Shaping a nanobody against a DUF2513 domain-containing protein

An arginine stands out on one strand of this DUF2513 domain-containing protein, a positive charge with a glutamate and an aspartate nearby. The rest of the site offers exposed backbone and hydrophobic side chains to the binder, a 118-residue nanobody.

Target sequence: MKRDWDTMRSVLLEVESMTREKAFNFEYRAPIASDDPEAIRAVHAFMLEDHGYLKGIRAPTNGDDALLSPELTMAGADLLDSIRSQTVWDKMKEVAKARGVAIGFDSLAGLGKIAIAALLEN

Starting binder sequence: EVQLVESGGGLVQPGGSLRLSCAASGFTFSDYDMSWVRQAPGKGLEWIGRISTSSNTGYNPSLQSLVTISRDNSKNTLYLQMNSLRAEDTATYYCARLGTLTDPTVYWGQGTTVTVSS

Structure prediction before any mutation:
Amino acid sequence: MKRDWDTMRSVLLEVESMTREKAFNFEYRAPIASDDPEAIRAVHAFMLEDHGYLKGIRAPTNGDDALLSPELTMAGADLLDSIRSQTVWDKMKEVAKARGVAIGFDSLAGLGKIAIAALLEN
Amino acid sequence: EVQLVESGGGLVQPGGSLRLSCAASGFTFSDYDMSWVRQAPGKGLEWIGRISTSSNTGYNPSLQSLVTISRDNSKNTLYLQMNSLRAEDTATYYCARLGTLTDPTVYWGQGTTVTVSS
Repeated sequence: MKRDWDTMRSVLLEVESMTREKAFNFEYRAPIASDDPEAIRAVHAFMLEDHGYLKGIRAPTNGDDALLSPELTMAGADLLDSIRSQTVWDKMKEVAKARGVAIGFDSLAGLGKIAIAALLEN
Repeated sequence: EVQLVESGGGLVQPGGSLRLSCAASGFTFSDYDMSWVRQAPGKGLEWIGRISTSSNTGYNPSLQSLVTISRDNSKNTLYLQMNSLRAEDTATYYCARLGTLTDPTVYWGQGTTVTVSS
């Protein structure tokens, strides 16, 4: 499944918004090959956990995957801080498209600088 | 109203076997995937395995040769069979009722303690 950065941002915001009790009792879950919107979100949570931006109890099966008790790591909080503003985020996507650059972890900082500079000019 | 009560913990010698039970009430047991999770003293939670509503299982690869999860829907009971126990298997063992796609809430039991010691 291809990364969707809007979905990744949305998952980070969702986990941040949870109280400790809600997060502890929460599960991201995806049946394999499901195209259900909740399953697609869960797969993005798994990608974030795989890369150290979320932590929790990873619970795969032969036909399902899950992340229980999700929590932001410090790296996840830092990533979210760089993309939290909707205005900045929308400009970053516009700049990336205009320059033919894929949004990724290596390009986020550069796109952010360009986006902020562009917003301040206007 | 959802209740999960683990039992069967206790002291066992290294190399021994133990079967844990989780009695479920307050929900339709057969409609939910179930899981076992453990926590060794001073450590984080470690996933053991998961069993679907149709009894398909998935296990933590590091534990797969040592554990078997089963369920008896007629008795509303989840089981964990552990074999060839080692001192590092000393932990509190929790059962959990997993969520669904539309209700992601997980419910946890109180835990049962297993001590593996000579």

All structures and binding changes described here are computed predictions, not measurements. Residues are numbered sequentially along each chain, without an antibody numbering scheme.

At the start, the binder's D33 forms a salt bridge with that arginine, target R29, while the binder's R50 pairs with target E27 and D64. The CDR3 loop runs along target N25 to P31, and the binder's framework covers target F24, I57 and L68. Each mutant is made from the best design so far and compared with it.

Would P104H make the binder better? Probably, yes. Like the proline, this CDR3 histidine rests against target F26 and shares a backbone hydrogen bond with target E27. It adds hydrogen bonds to the target's E27 backbone and to E38, which proline's side chain cannot make and which may explain the gain. The mutation is kept.

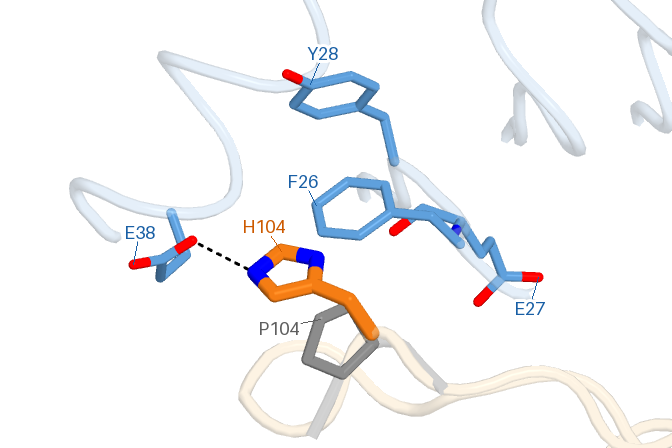
Binder mutation P104H beside target F26, E27 and E38, with the old side chain gray, the new one orange and target residues blue. Throughout, dashed lines are the polar contacts of just the one model drawn; some don't hold up in repeat predictions, and the text doesn't count them.

Does D33Q+V106H improve binding? No, the prediction is a large regression. In CDR1, Q33 trades the salt bridge with target R29 for a hydrogen bond to target D64. In CDR3, H106 keeps its backbone bond to target N25 and adds hydrogen bonds to target F24 and E27, while binder W108 loses contact with target L68. Either the lost charge pair or the bulkier histidine could be responsible, and both mutations are dropped.

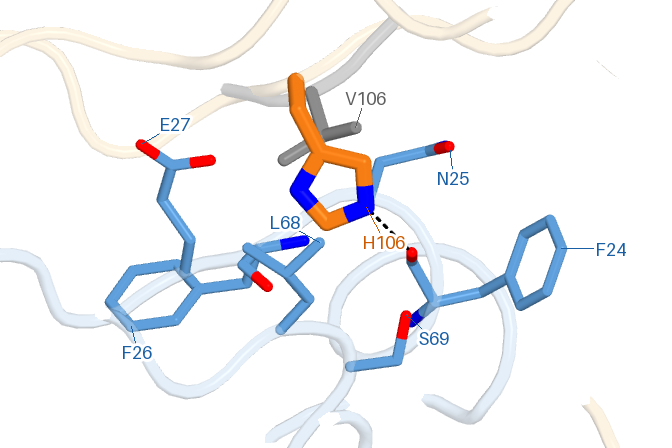
Binder mutation V106H among target F24, N25, F26, E27 and L68.

Does L101Y+H104S retain less affinity than the best design so far? No, it is predicted to hold more. In CDR3, L101 lies against target D36, E38 and A39, whereas Y101 settles on target R29, A30, P31 and D64 and hydrogen-bonds to D64. S104 gives up the histidine's extra bonds but keeps the contact with target F26 and the backbone bond to target E27. This mutant alone cannot divide the credit, and both mutations carry forward.

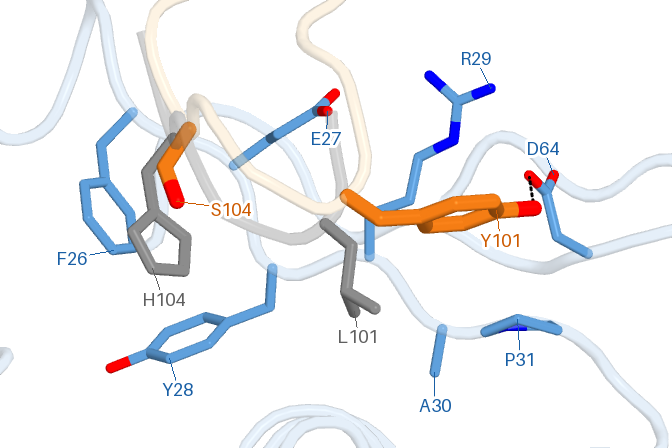
Binder mutations L101Y+H104S with target F26 through P31 and D64.

What happens to affinity when R50F is introduced? Predicted affinity falls. The CDR2 arginine forms a salt bridge with target D64 and a hydrogen bond to the backbone of target A59. Phenylalanine can make neither, and its packing against target P60, T61 and N62 apparently does not compensate. Binder D33 also loses its salt bridge to target R29, and binder L45 its contact with target F24. The arginine stays.

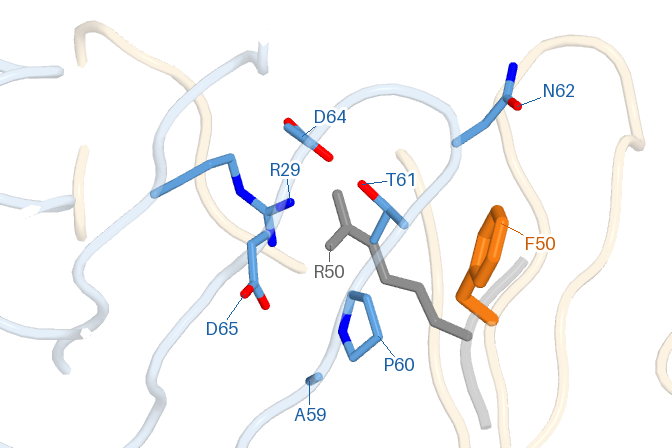
Binder mutation R50F near target R29, A59 through N62, and D64.

Does T105E bind more tightly or more loosely than the best design so far? Neither; it is expected to bind about as well. Threonine and glutamate both just graze target N25 from this CDR3 position, so the new charge seems to find no partner. The mutation is not kept.

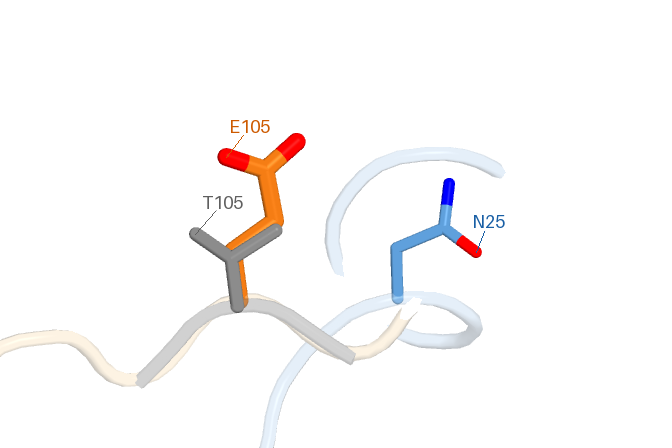
Binder mutation T105E beside target N25.

What is the effect of Y101L on binding? Strongly negative, in the prediction. Leucine touches only target P31, giving up the packing on target R29, A30 and D64 and the hydrogen bond to D64. Because binder S104 is still present, this reversal isolates the tyrosine and points to it as the source of the earlier gain. A flat ring tipped with a hydroxyl appears to suit this patch, and it stays.

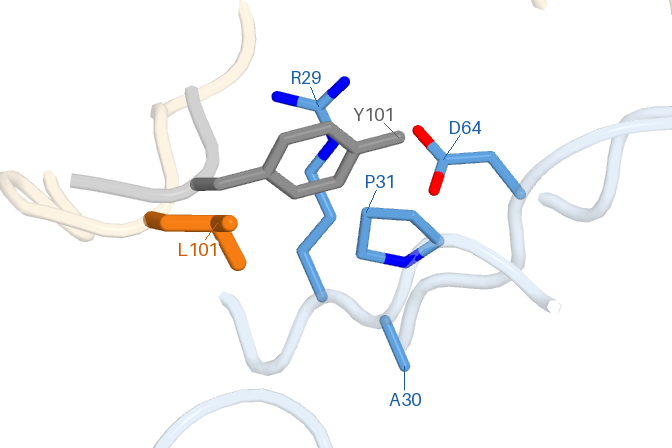
Binder mutation Y101L with target R29, A30, P31 and D64.

Would Y101H make the binder better? Probably not; it looks far worse. Histidine is also aromatic and can form hydrogen bonds, yet it makes no lasting contact with the target. It may be too short to lie across target R29 to P31 and reach D64 as tyrosine does. The mutant is set aside.

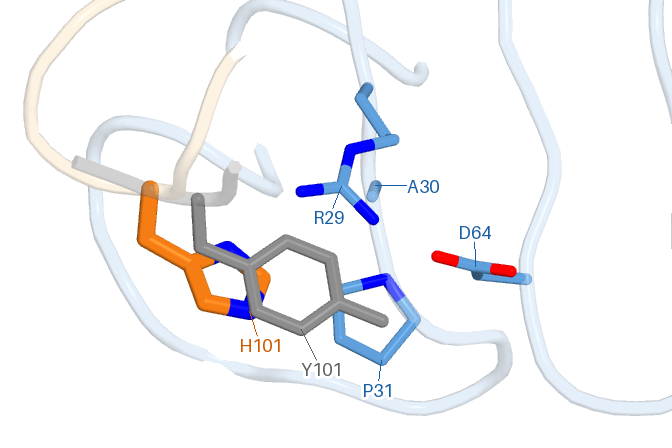
Binder mutation Y101H with target R29, A30, P31 and D64.

Is G58I+G99A an improvement? No, it is computed to be a large step back. In CDR2, I58 only brushes target P60 and T61. In CDR3, A99 keeps the backbone hydrogen bonds to target E27 and R29 and now presses against E27, while binder R50 switches its salt bridge from target D64 to E27. Either glycine may provide room or backbone freedom that the fit needs, and both stay.

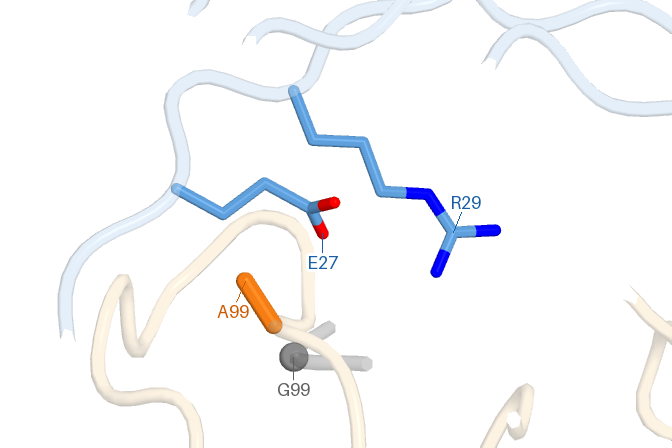
Binder mutation G99A beside target E27 and R29.

Does T100W retain less affinity than the best design so far? Yes, it is predicted to retain far less. This CDR3 threonine only skims target E27 and R29, and tryptophan merely skims R29. Next door, binder Y101 loses its packing on target R29, A30 and P31, suggesting that the bulky ring disturbs the loop. The mutation is dropped.

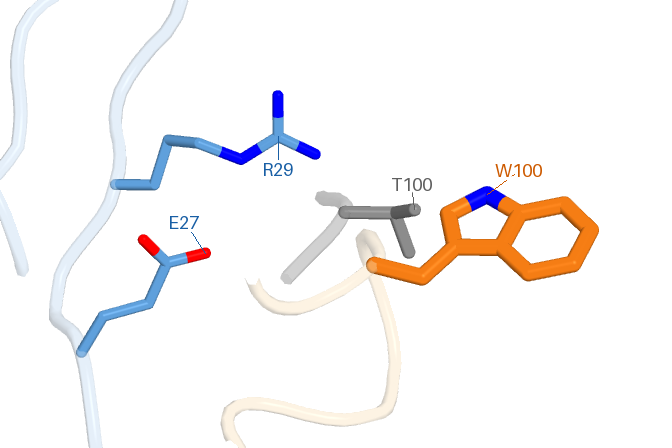
Binder mutation T100W beside target E27 and R29.

What happens to affinity with R50Q+T105L? Predicted affinity falls sharply. No reliable bound arrangement emerges, so there are no new contacts to interpret. Glutamine lacks the charge that pairs binder R50 with target D64, a plausible cause, but a cost from the leucine near target N25 cannot be excluded. Neither mutation is kept.

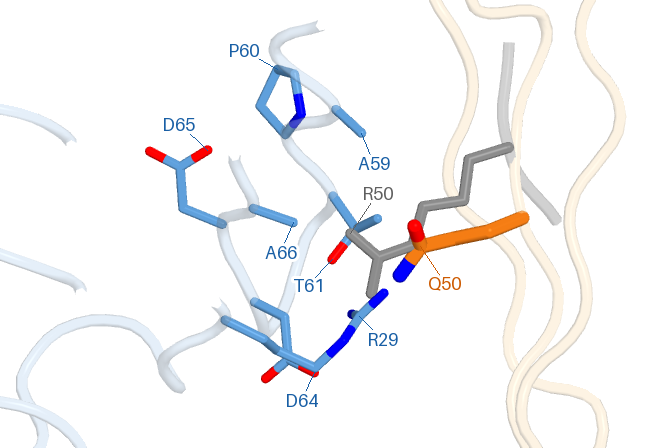
Binder mutation R50Q with target R29, A59, T61 and D64.

Does D33G+Y101G bind more tightly or more loosely? Much more loosely, by prediction, and again the binder cannot be placed with confidence. The glycines remove two side chains that meet target R29, one through a salt bridge and one through packing, and may also loosen their loops. Their separate costs are unknown, and both are dropped.

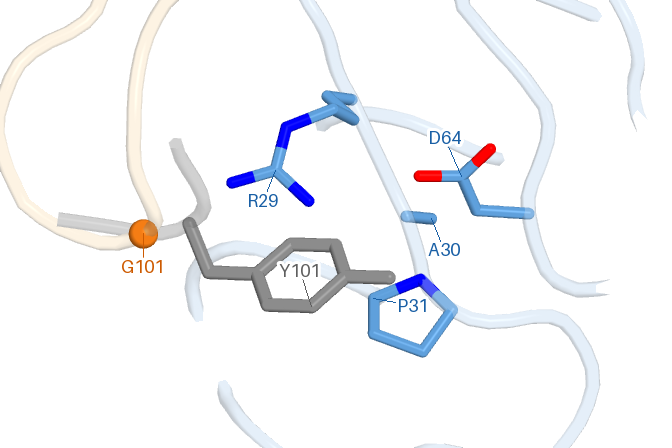
Binder mutation Y101G with target R29, A30, P31 and D64.

What is the effect of G58E on binding? The computed effect is strongly negative. Where the CDR2 glycine hardly reaches target P60, glutamate leans on target T61, and binder Y101 loses contact with target A30. These small shifts do not explain so large a loss. Both mutants that replace binder G58 fare badly, so the loop may need glycine, which stays.

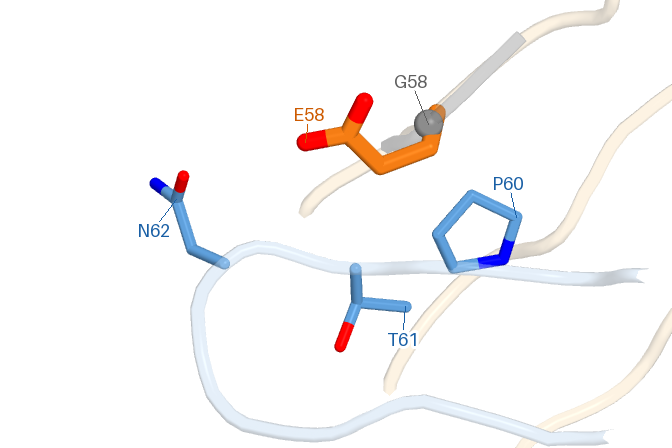
Binder mutation G58E near target P60, T61 and N62.

Would R50Y make the binder better? Probably not; it looks worse. Tyrosine lies against target P60 and T61 and hydrogen-bonds to the backbone of target N62. As with phenylalanine, however, the bonds to target A59 and D64 disappear, along with the salt bridge between binder D33 and target R29. The new bond seems a poor exchange, and the mutant is set aside.

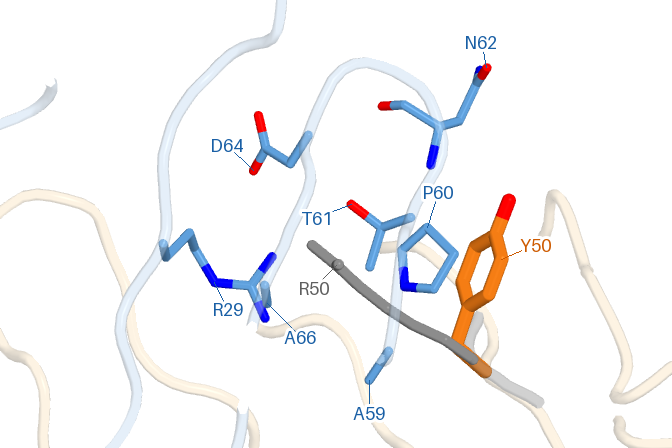
Binder mutation R50Y near target R29, A59 through N62, and D64.

Does R50E improve binding? No, the prediction is a severe regression. Glutamate touches only target T61 and puts a negative charge where target D64 had a positive partner. Binder D33 and G99 lose their bonds to target R29, and binder L98 comes off target L68. Arginine stays: pairing with target D64 seems to outweigh its closeness to the like charge of target R29.

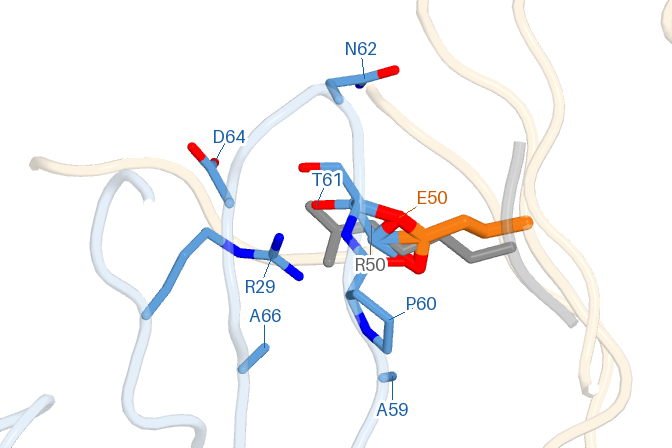
Binder mutation R50E near target R29, A59, T61 and D64.

Does S35T retain less affinity than the best design so far? No, it is expected to hold more. The CDR1 serine has no stable contact with the target, and threonine only just reaches target L68. Its extra methyl group might fill a small gap or steady neighboring side chains, though so faint a contact does not establish the reason. The mutation carries forward.

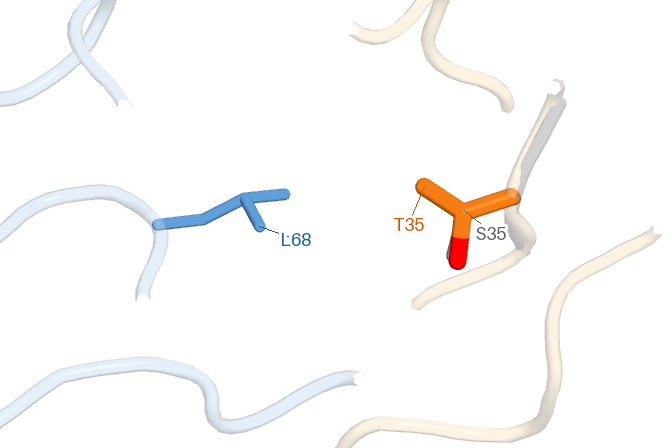
Binder mutation S35T beside target L68.

What happens to affinity when Y101L+T105M is introduced? Modelled affinity falls steeply. In CDR3, L101 turns toward target D36, E38 and A39, abandoning the tyrosine's packing on target R29 to P31 and its bond to target D64. Binder M105, like threonine, only grazes target N25. Since Y101L alone is also very costly, it is the likelier cause. Neither mutation is kept.

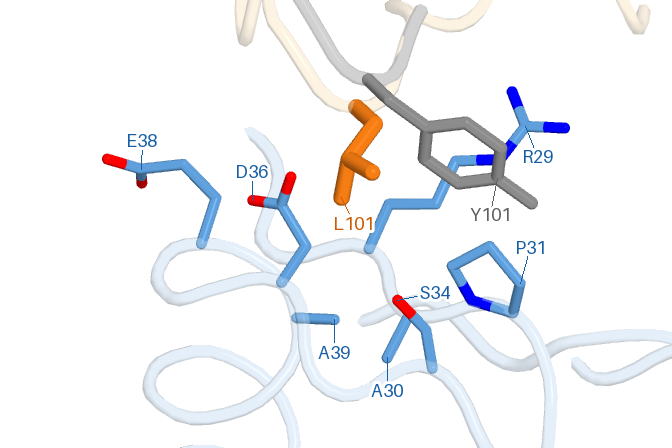
Binder mutation Y101L with target R29, A30, P31, D36, E38 and A39.

The best design overall carries S35T+L101Y+P104S relative to the start. It is predicted to bind far better than the starting nanobody, with a confidently modelled interface.

Final binder sequence: EVQLVESGGGLVQPGGSLRLSCAASGFTFSDYDMTWVRQAPGKGLEWIGRISTSSNTGYNPSLQSLVTISRDNSKNTLYLQMNSLRAEDTATYYCARLGTYTDSTVYWGQGTTVTVSS

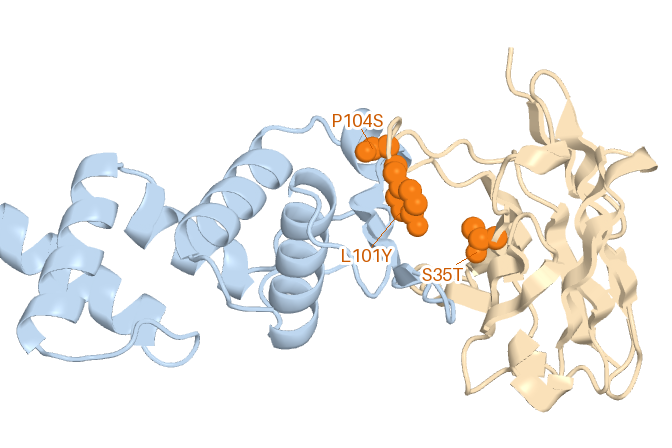
The whole final complex, with the target pale blue, the binder pale orange and the side chains that differ from the start as orange spheres.

The predictions favor a binder that engages target R29 and D64 together. On the binder, that means tyrosine at 101 to cover target R29 to P31 and hydrogen-bond to target D64, arginine at 50 to pair with target D64, and probably aspartate at 33 to pair with target R29. Binder G99, S104 and V106 supply backbone hydrogen bonds along target N25 to R29, while the hydrophobic binder residues V37, L45, W47, L98 and W108 cover the surface around target F24, I57, P60 and L68. Threonine is preferred to serine at binder position 35, and glutamate at 105 makes little difference. The predictions argue against aromatic or acidic replacements at binder position 50, smaller residues at 101 and a bulky ring at 100, and they favor leaving glycine at 58 and, less certainly, at 99.